# Mutating a nanobody against a Pseudomonas DUF4279 domain-containing protein

The target, a DUF4279 domain-containing protein from Pseudomonas, has this sequence: MTTTGEVYFAMYGDNFEPDEVTAYIGLTATEIFRKGPRSPDAPLRRNSCWSVSNGRIESDLIDVYEMSEALVTRLAPFAAKIVEAKQKFNLRCVFQTVLWIDQDEEAPMPAIGFGLPVIDFIHIVGATIDIDTYRN

The starting binder is a nanobody (VHH) of 116 residues: QLQLVESGGGLVQAGGSLRLSCTASGSTNNMGWFRQGPGKEREFVAVINPSGTAAYYVDSVKGRFTISRDNAKNTLYLQMNSLKSEDTAVYYCAAILYYDELFAYWGKGTRVTVSS

Backbone model:
């Protein structure tokens, strides 16, 4: 079993229309969801979300420095519109890392960190950093 | 509690320059400029982080406007060059404190009129 990682940028709001954010920013979301029920077995969604991901990567060489830099390279041209959209739609920004870490004692651990260009982007858009780790 | 006071607006001919200032009554986090033209919604112009290492601009002003700040004076600047008639607006200084998620503090604005 191999370690899997994902880095994504998400904007949450109480009751906004994610398609309006796409139109405003000019960047298509990788995933959206809307406040409310999604299925009988799932908890109600308490907010709506617009997010962009470079996808999940399965590797013994997970490197969050590289993954976050790649995502920020994609997002930086839209930073001004992200700042404006956050204000216009009353959104909360999150820069999210999710890791499913291989339990094998000999498996390498992921490298976790953020370079200065990533830190500058996160700060200017007013995002929090969240890191979720799971035993795989 | 935080007060923001803009200055430097006025009448200028197209192609001219103006420098706007905004003095804050205390320390701030991100600061920015917004503007509202006649009959238009308020729009984002520029934002700068506390250290001045990152700044972002709306496309229509890139290469013409420069945002900067002097933290010793608690002052934000907007240097506006090569002004166009569509830059005519009331310009608002805005600030965030303590990593607030939104710009919550606003000045009263300073008017810029660009004549042809």

Residues are numbered sequentially along each chain, without an antibody numbering scheme. All structures and binding outcomes here are computed, and none is measured in the laboratory.

The site spans two helical stretches of the target. On the first, binder Y56 meets target A79 and A80, binder F44 lies against target A80, V83 and E84, and binder E41 forms a salt bridge with target K88. L102 and F103, in the nanobody's third binding loop (CDR3), gather around target Q87. On the second stretch, target H123 is met by binder N29 and N30 from CDR1, P50 from CDR2 and Y99 from CDR3. Beside it, target I124 touches binder N30, V47 and Y56, while target D120 touches binder A54.

Each round makes one mutation in the parent, meaning the best binder design so far.

Round 1. If L102G is made, binding to the target is predicted to suffer. In the parent, this CDR3 leucine rests against target K86, Q87 and N90, where the first helical stretch gives way to a loop. Glycine removes the side chain and loosens the backbone, and either effect could be responsible. The variant cannot be placed reliably on the target, and leucine stays.

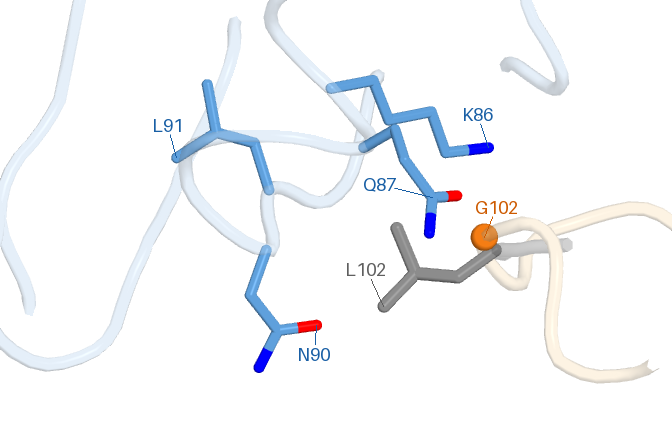
L102G beside target K86, Q87, N90 and L91, with the old side chain in gray, the new residue in orange and the target's residues in blue. The close-ups each come from a single predicted structure, whose polar contacts are dashed; the text counts only contacts that most of the models share.

Round 2. The L102R variant is expected to show weaker binding than the parent. Arginine brings a positive charge to a position that touches target K86, so repulsion may add to the cost of losing leucine's compact nonpolar shape. The modelled complex is too uncertain to confirm this, and the mutation is dropped.

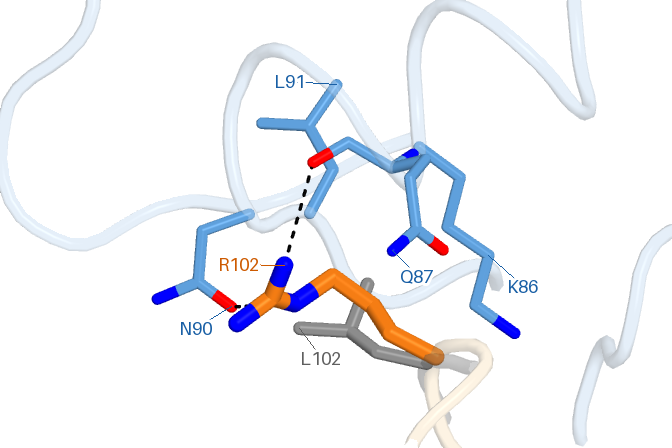
L102R with target K86, Q87, N90 and L91.

Round 3. In the modelled complex, the P50Q variant binds less favorably than the parent. The proline in CDR2 lies against target H123, whereas no dependable contacts can be assigned to glutamine. A rigid ring plausibly both shapes the loop and gives the histidine a surface to lean on, which a flexible polar chain would do less well. Proline is kept.

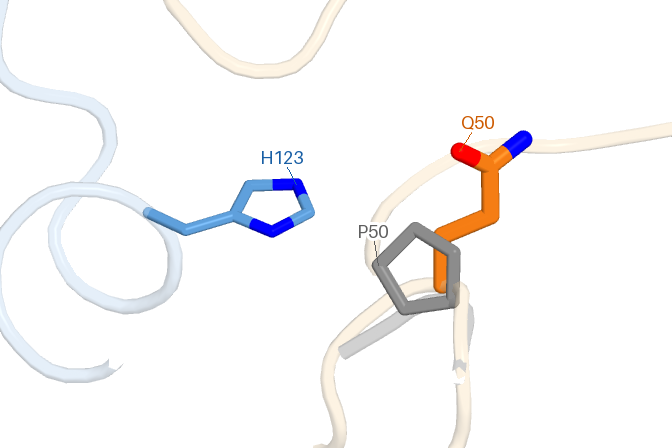
P50Q next to target H123.

Round 4. The mutation evaluated is L102S, and the result is predicted to be a looser binder than the parent. Serine is small and polar, probably too short to cover target K86, Q87 and N90 as leucine does. No clear binding arrangement emerges for the variant, and the parent is unchanged.

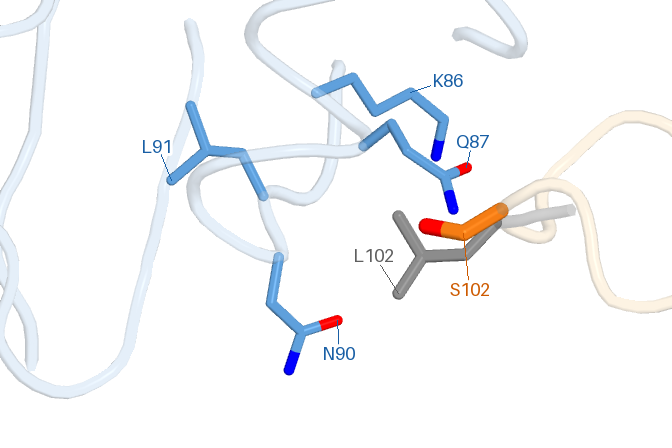
L102S with target K86, Q87, N90 and L91.

Round 5. For Y99T, predicted binding is lower. The CDR3 tyrosine sits against target H123, but the threonine variant's placement is unresolved. Threonine keeps a hydroxyl group on a much shorter side chain, which suggests that a hydroxyl is not enough without the ring's reach or surface. Tyrosine remains.

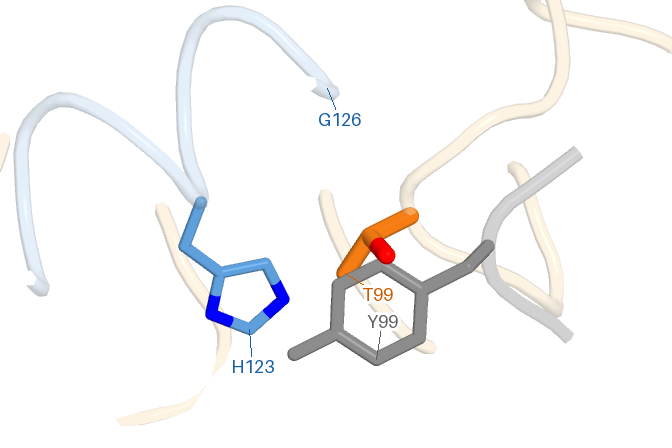
Y99T near target H123 and G126.

Round 6. The A54V variant outperforms the parent in predicted binding. At the end of CDR2, alanine touches only target D120, while valine keeps that contact and also reaches target I124. The added nonpolar packing probably explains the gain, which comes even though the backbone of binder F44 loses its hydrogen bond to target E84. The A54V variant becomes the parent.

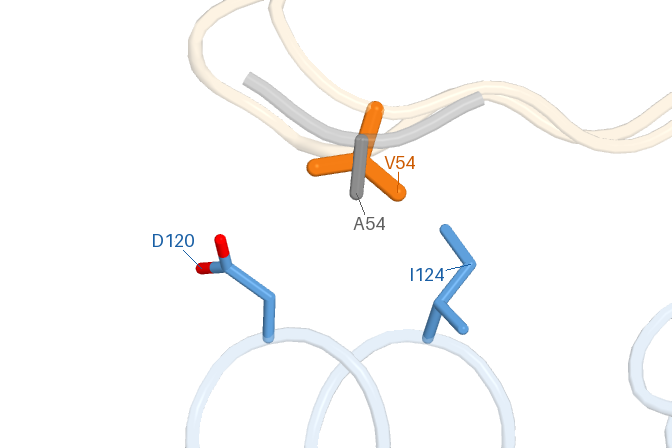
A54V with target D120 and I124.

Round 7. If L102K is made in this new parent, binding is expected to weaken. Lysine still lies against target Q87 and N90 but gives up leucine's contact with target K86. Its hydrocarbon stem seems to replace part of the leucine, while its positive tip may be a poor neighbor for the target's lysine. The mutation is set aside.

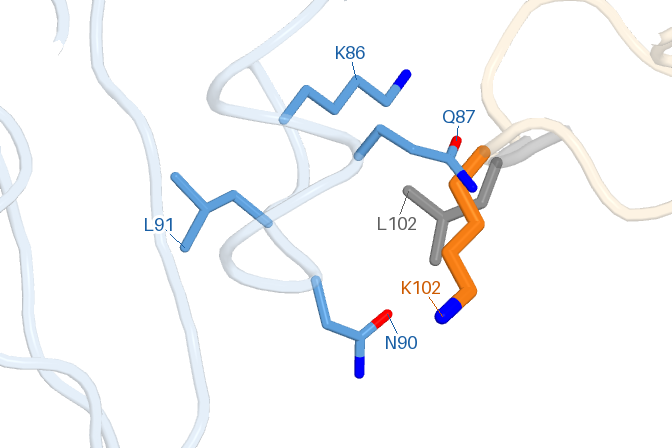
L102K with target K86, Q87, N90 and L91.

Round 8. The P50E variant is predicted to show much weaker binding than the parent. Glutamate might seem a suitable partner for target H123, which the proline touches, but histidine is usually uncharged near neutral pH, and no trustworthy complex emerges. As with glutamine, loss of the rigid ring is a likely cause, perhaps compounded by placing a charge in the interface. Proline stays.

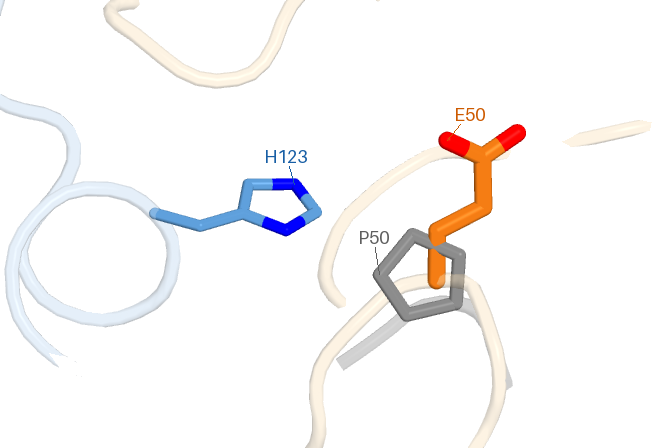
P50E next to target H123.

Round 9. In the modelled complex, the Y99F variant binds less favorably than the parent. The tyrosine in this parent contacts target H123 and G126 and forms a hydrogen bond to the backbone of target A127. Phenylalanine lacks only the hydroxyl, yet keeps no consistent contact with the target, suggesting that the hydrogen bond holds the ring in place. Binder E43 also comes close to the like charge of target E84, which may add a penalty. Tyrosine is retained.

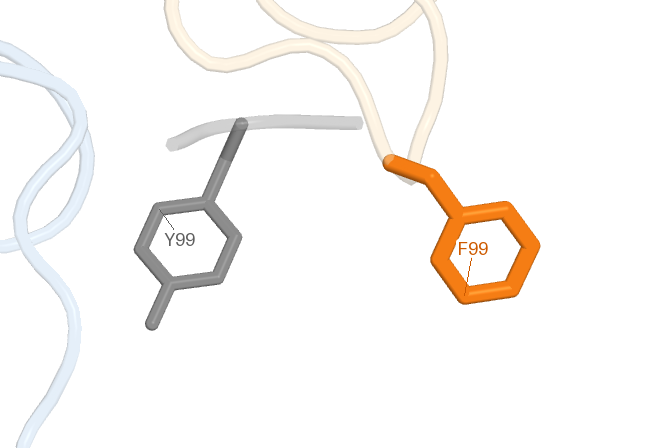
Y99F, with the parent laid onto the variant's pose and no target residue near enough to draw.

Round 10. The mutation evaluated is E101W, and the result is predicted to be a far looser binder than the parent. This CDR3 glutamate only grazes target K86, and the variant has no reliable placement, so the contacts do not explain the size of the loss. Tryptophan may be too bulky here, or the negative charge may be useful near the lysine. Glutamate is kept.

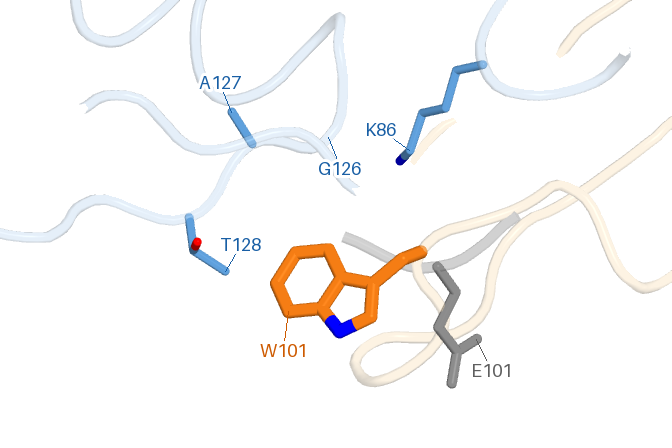
E101W with target K86, G126, A127 and T128.

Round 11. For F103Q, predicted binding is much lower. Binder F103 both lies against target Q87 and forms a hydrogen bond to it through its own backbone. Glutamine could in principle make the same backbone bond, yet its variant finds no well-defined position on the target. The aromatic ring may be what holds this part of CDR3 in register. The parent stands.

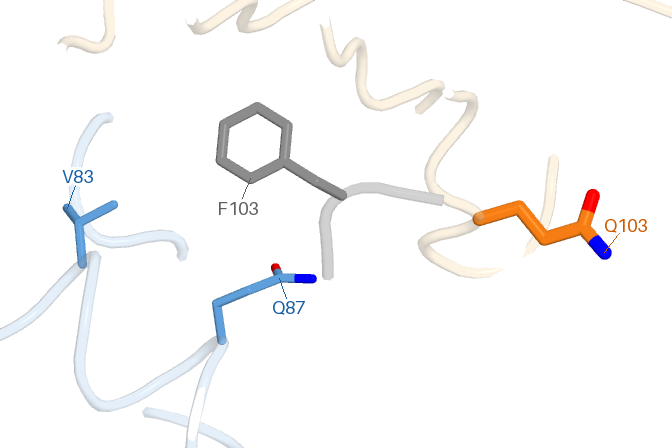
F103Q with target V83 and Q87, the variant laid onto the parent's pose.

Round 12. The D100Y variant surpasses the parent in predicted binding. At this CDR3 position, aspartate and tyrosine alike form a hydrogen bond from their backbone to target K86 and touch T128 in a target strand. The unchanged contacts leave the gain unexplained, although a broad, neutral ring may cover the threonine better than a carboxylate that prefers water. D100Y is carried forward alongside A54V.

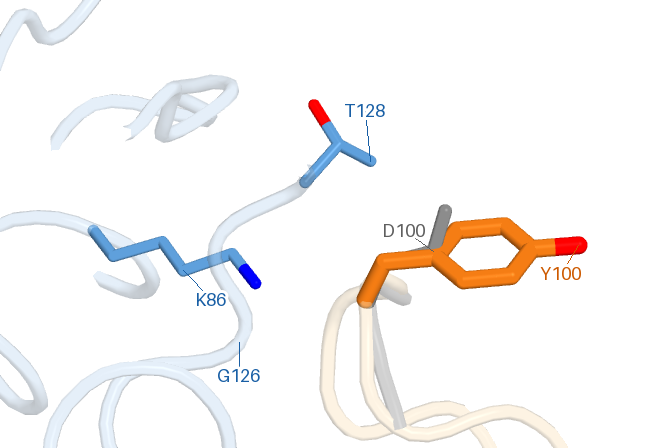
D100Y with target K86, G126 and T128.

Round 13. If F103K is made, binding is expected to be severely compromised. A flexible, charged chain replaces the ring that meets target Q87, and the variant's contacts cannot be established. Together with the glutamine result, this suggests that a long side chain is no substitute for a flat, nonpolar one. Phenylalanine stays.

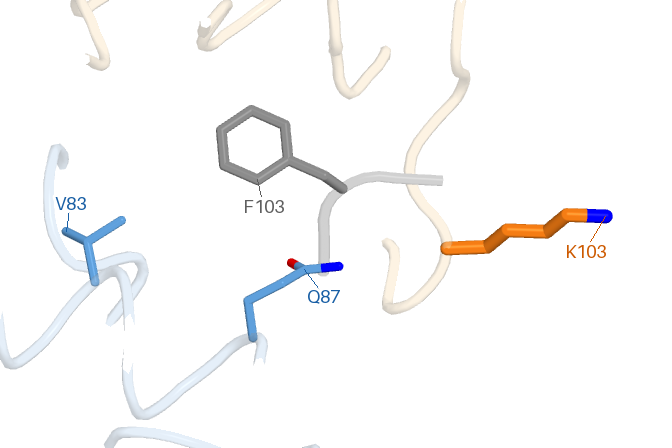
F103K with target V83 and Q87, the variant superimposed on the parent's pose.

Round 14. The N29Y variant is predicted to show far weaker binding than the parent. In CDR1, the short amide of N29 forms a hydrogen bond with target H123. Tyrosine carries its polar group much farther out, so it may miss that bond and crowd the other binder residues around the histidine. The variant's structure is too uncertain to tell, and asparagine is retained.

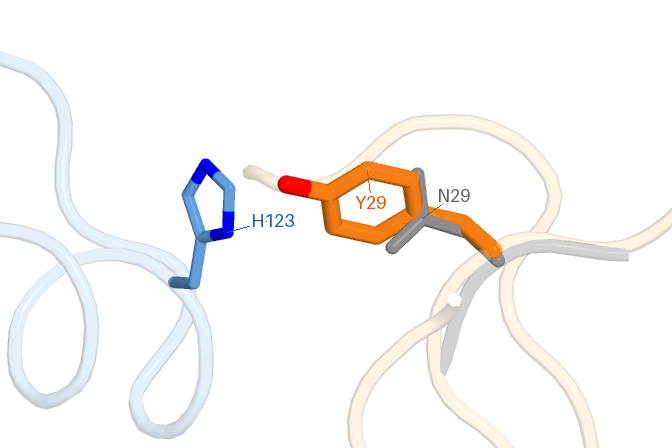
N29Y next to target H123.

Round 15. In the modelled complex, the F103L variant binds much less favorably than the parent. The nanobody sits differently on the target, with leucine touching target A80 in place of phenylalanine's packing and backbone hydrogen bond at target Q87. Nonpolar character alone therefore seems insufficient to preserve the parent's arrangement, and the ring's size or shape probably matters. The mutation is dropped.

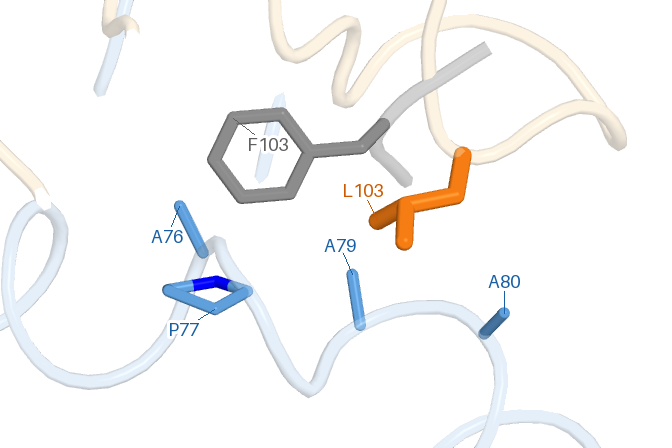
F103L with target A76, P77, A79 and A80, the parent laid onto the variant's pose.

Round 16. L102G is evaluated again, now with V54 and Y100 present, and the result is predicted to be a looser binder than the parent. Glycine only brushes target K86 and Q87, and leucine's contact with target N90 disappears. Binder Y99 also stops packing against target A127, hinting that L102 supports the surrounding loop as well as making its own contacts. Leucine is kept.

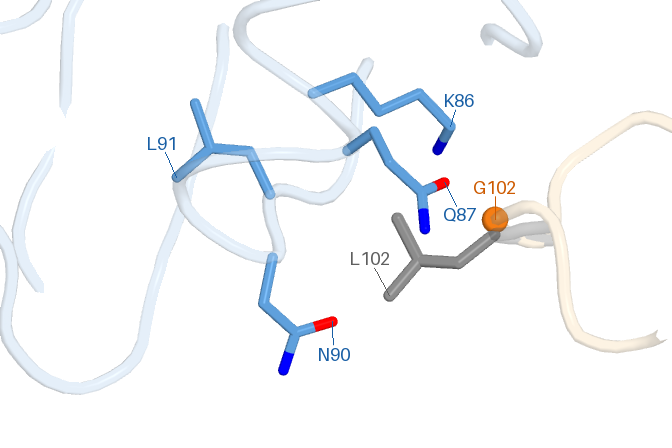
L102G in the later parent, with target K86, Q87, N90 and L91.

Round 17. For F103N, computed binding is sharply lower. Asparagine could in principle pair its amide with target Q87, the residue that phenylalanine engages, but no convincing complex forms. Loss of the aromatic ring is common to every replacement tried here and remains the simplest explanation. The parent is unchanged.

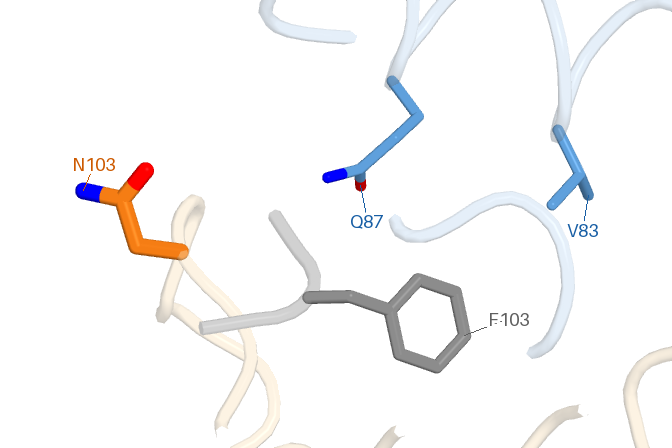
F103N with target V83 and Q87, the variant overlaid on the parent's pose.

Round 18. The Y56L variant outperforms the parent in predicted binding. Just beyond CDR2, leucine touches target A79, A80 and I124 as tyrosine does, while binder V47 loses a contact with target V83. The contacts alone do not account for the gain. One possibility is that this nonpolar patch between the helices better suits a smaller side chain with no hydroxyl to satisfy. Y56L is adopted.

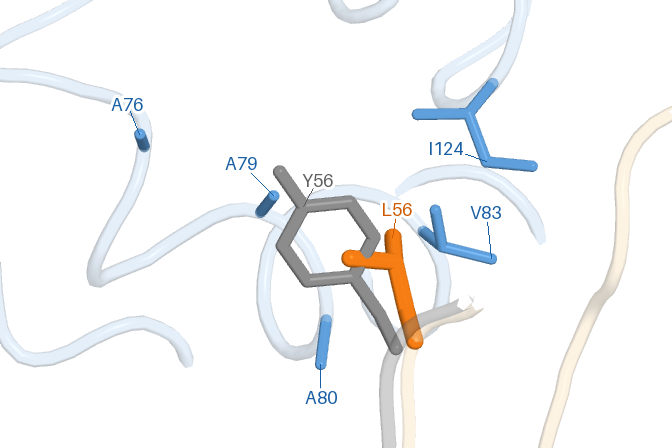
Y56L with target A76, A79, A80, V83 and I124.

The best design overall combines A54V, Y56L and D100Y. It is predicted to bind far better than the starting nanobody, and its interface is modelled with confidence.

Its sequence is: QLQLVESGGGLVQAGGSLRLSCTASGSTNNMGWFRQGPGKEREFVAVINPSGTVALYVDSVKGRFTISRDNAKNTLYLQMNSLKSEDTAVYYCAAILYYYELFAYWGKGTRVTVSS

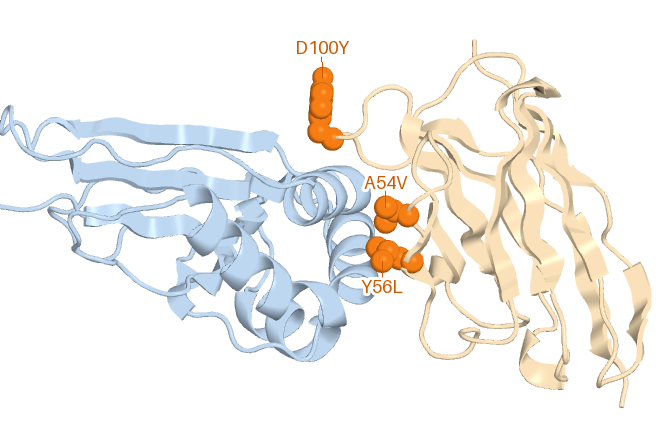
The whole final complex, with the target in pale blue, the binder in pale orange and the side chains introduced by A54V, Y56L and D100Y as orange spheres.

For this target, the predictions favor a binder that covers the region around target Q87 with CDR3 and surrounds target H123 with all three loops. At binder position 103 they strongly favor phenylalanine over the polar, charged and aliphatic alternatives tried. At 102 they favor leucine against target K86, Q87 and N90, and argue against small or positively charged residues. Around target H123, they prefer a short hydrogen-bonding amide at binder position 29, proline at 50, and tyrosine at 99, complete with the hydroxyl that reaches the backbone of target A127.

The predicted gains come from medium-sized aliphatic side chains beside target I124, namely binder V54 and L56, and from binder Y100 against target T128. Added bulk is not favored everywhere, since tyrosine at binder position 29 and tryptophan in place of E101 both carry large predicted costs, as does glutamate at 50. The modelled preference is to preserve the binder's existing partners for target Q87 and H123 and to refine the neighboring contacts with uncharged side chains of suitable size.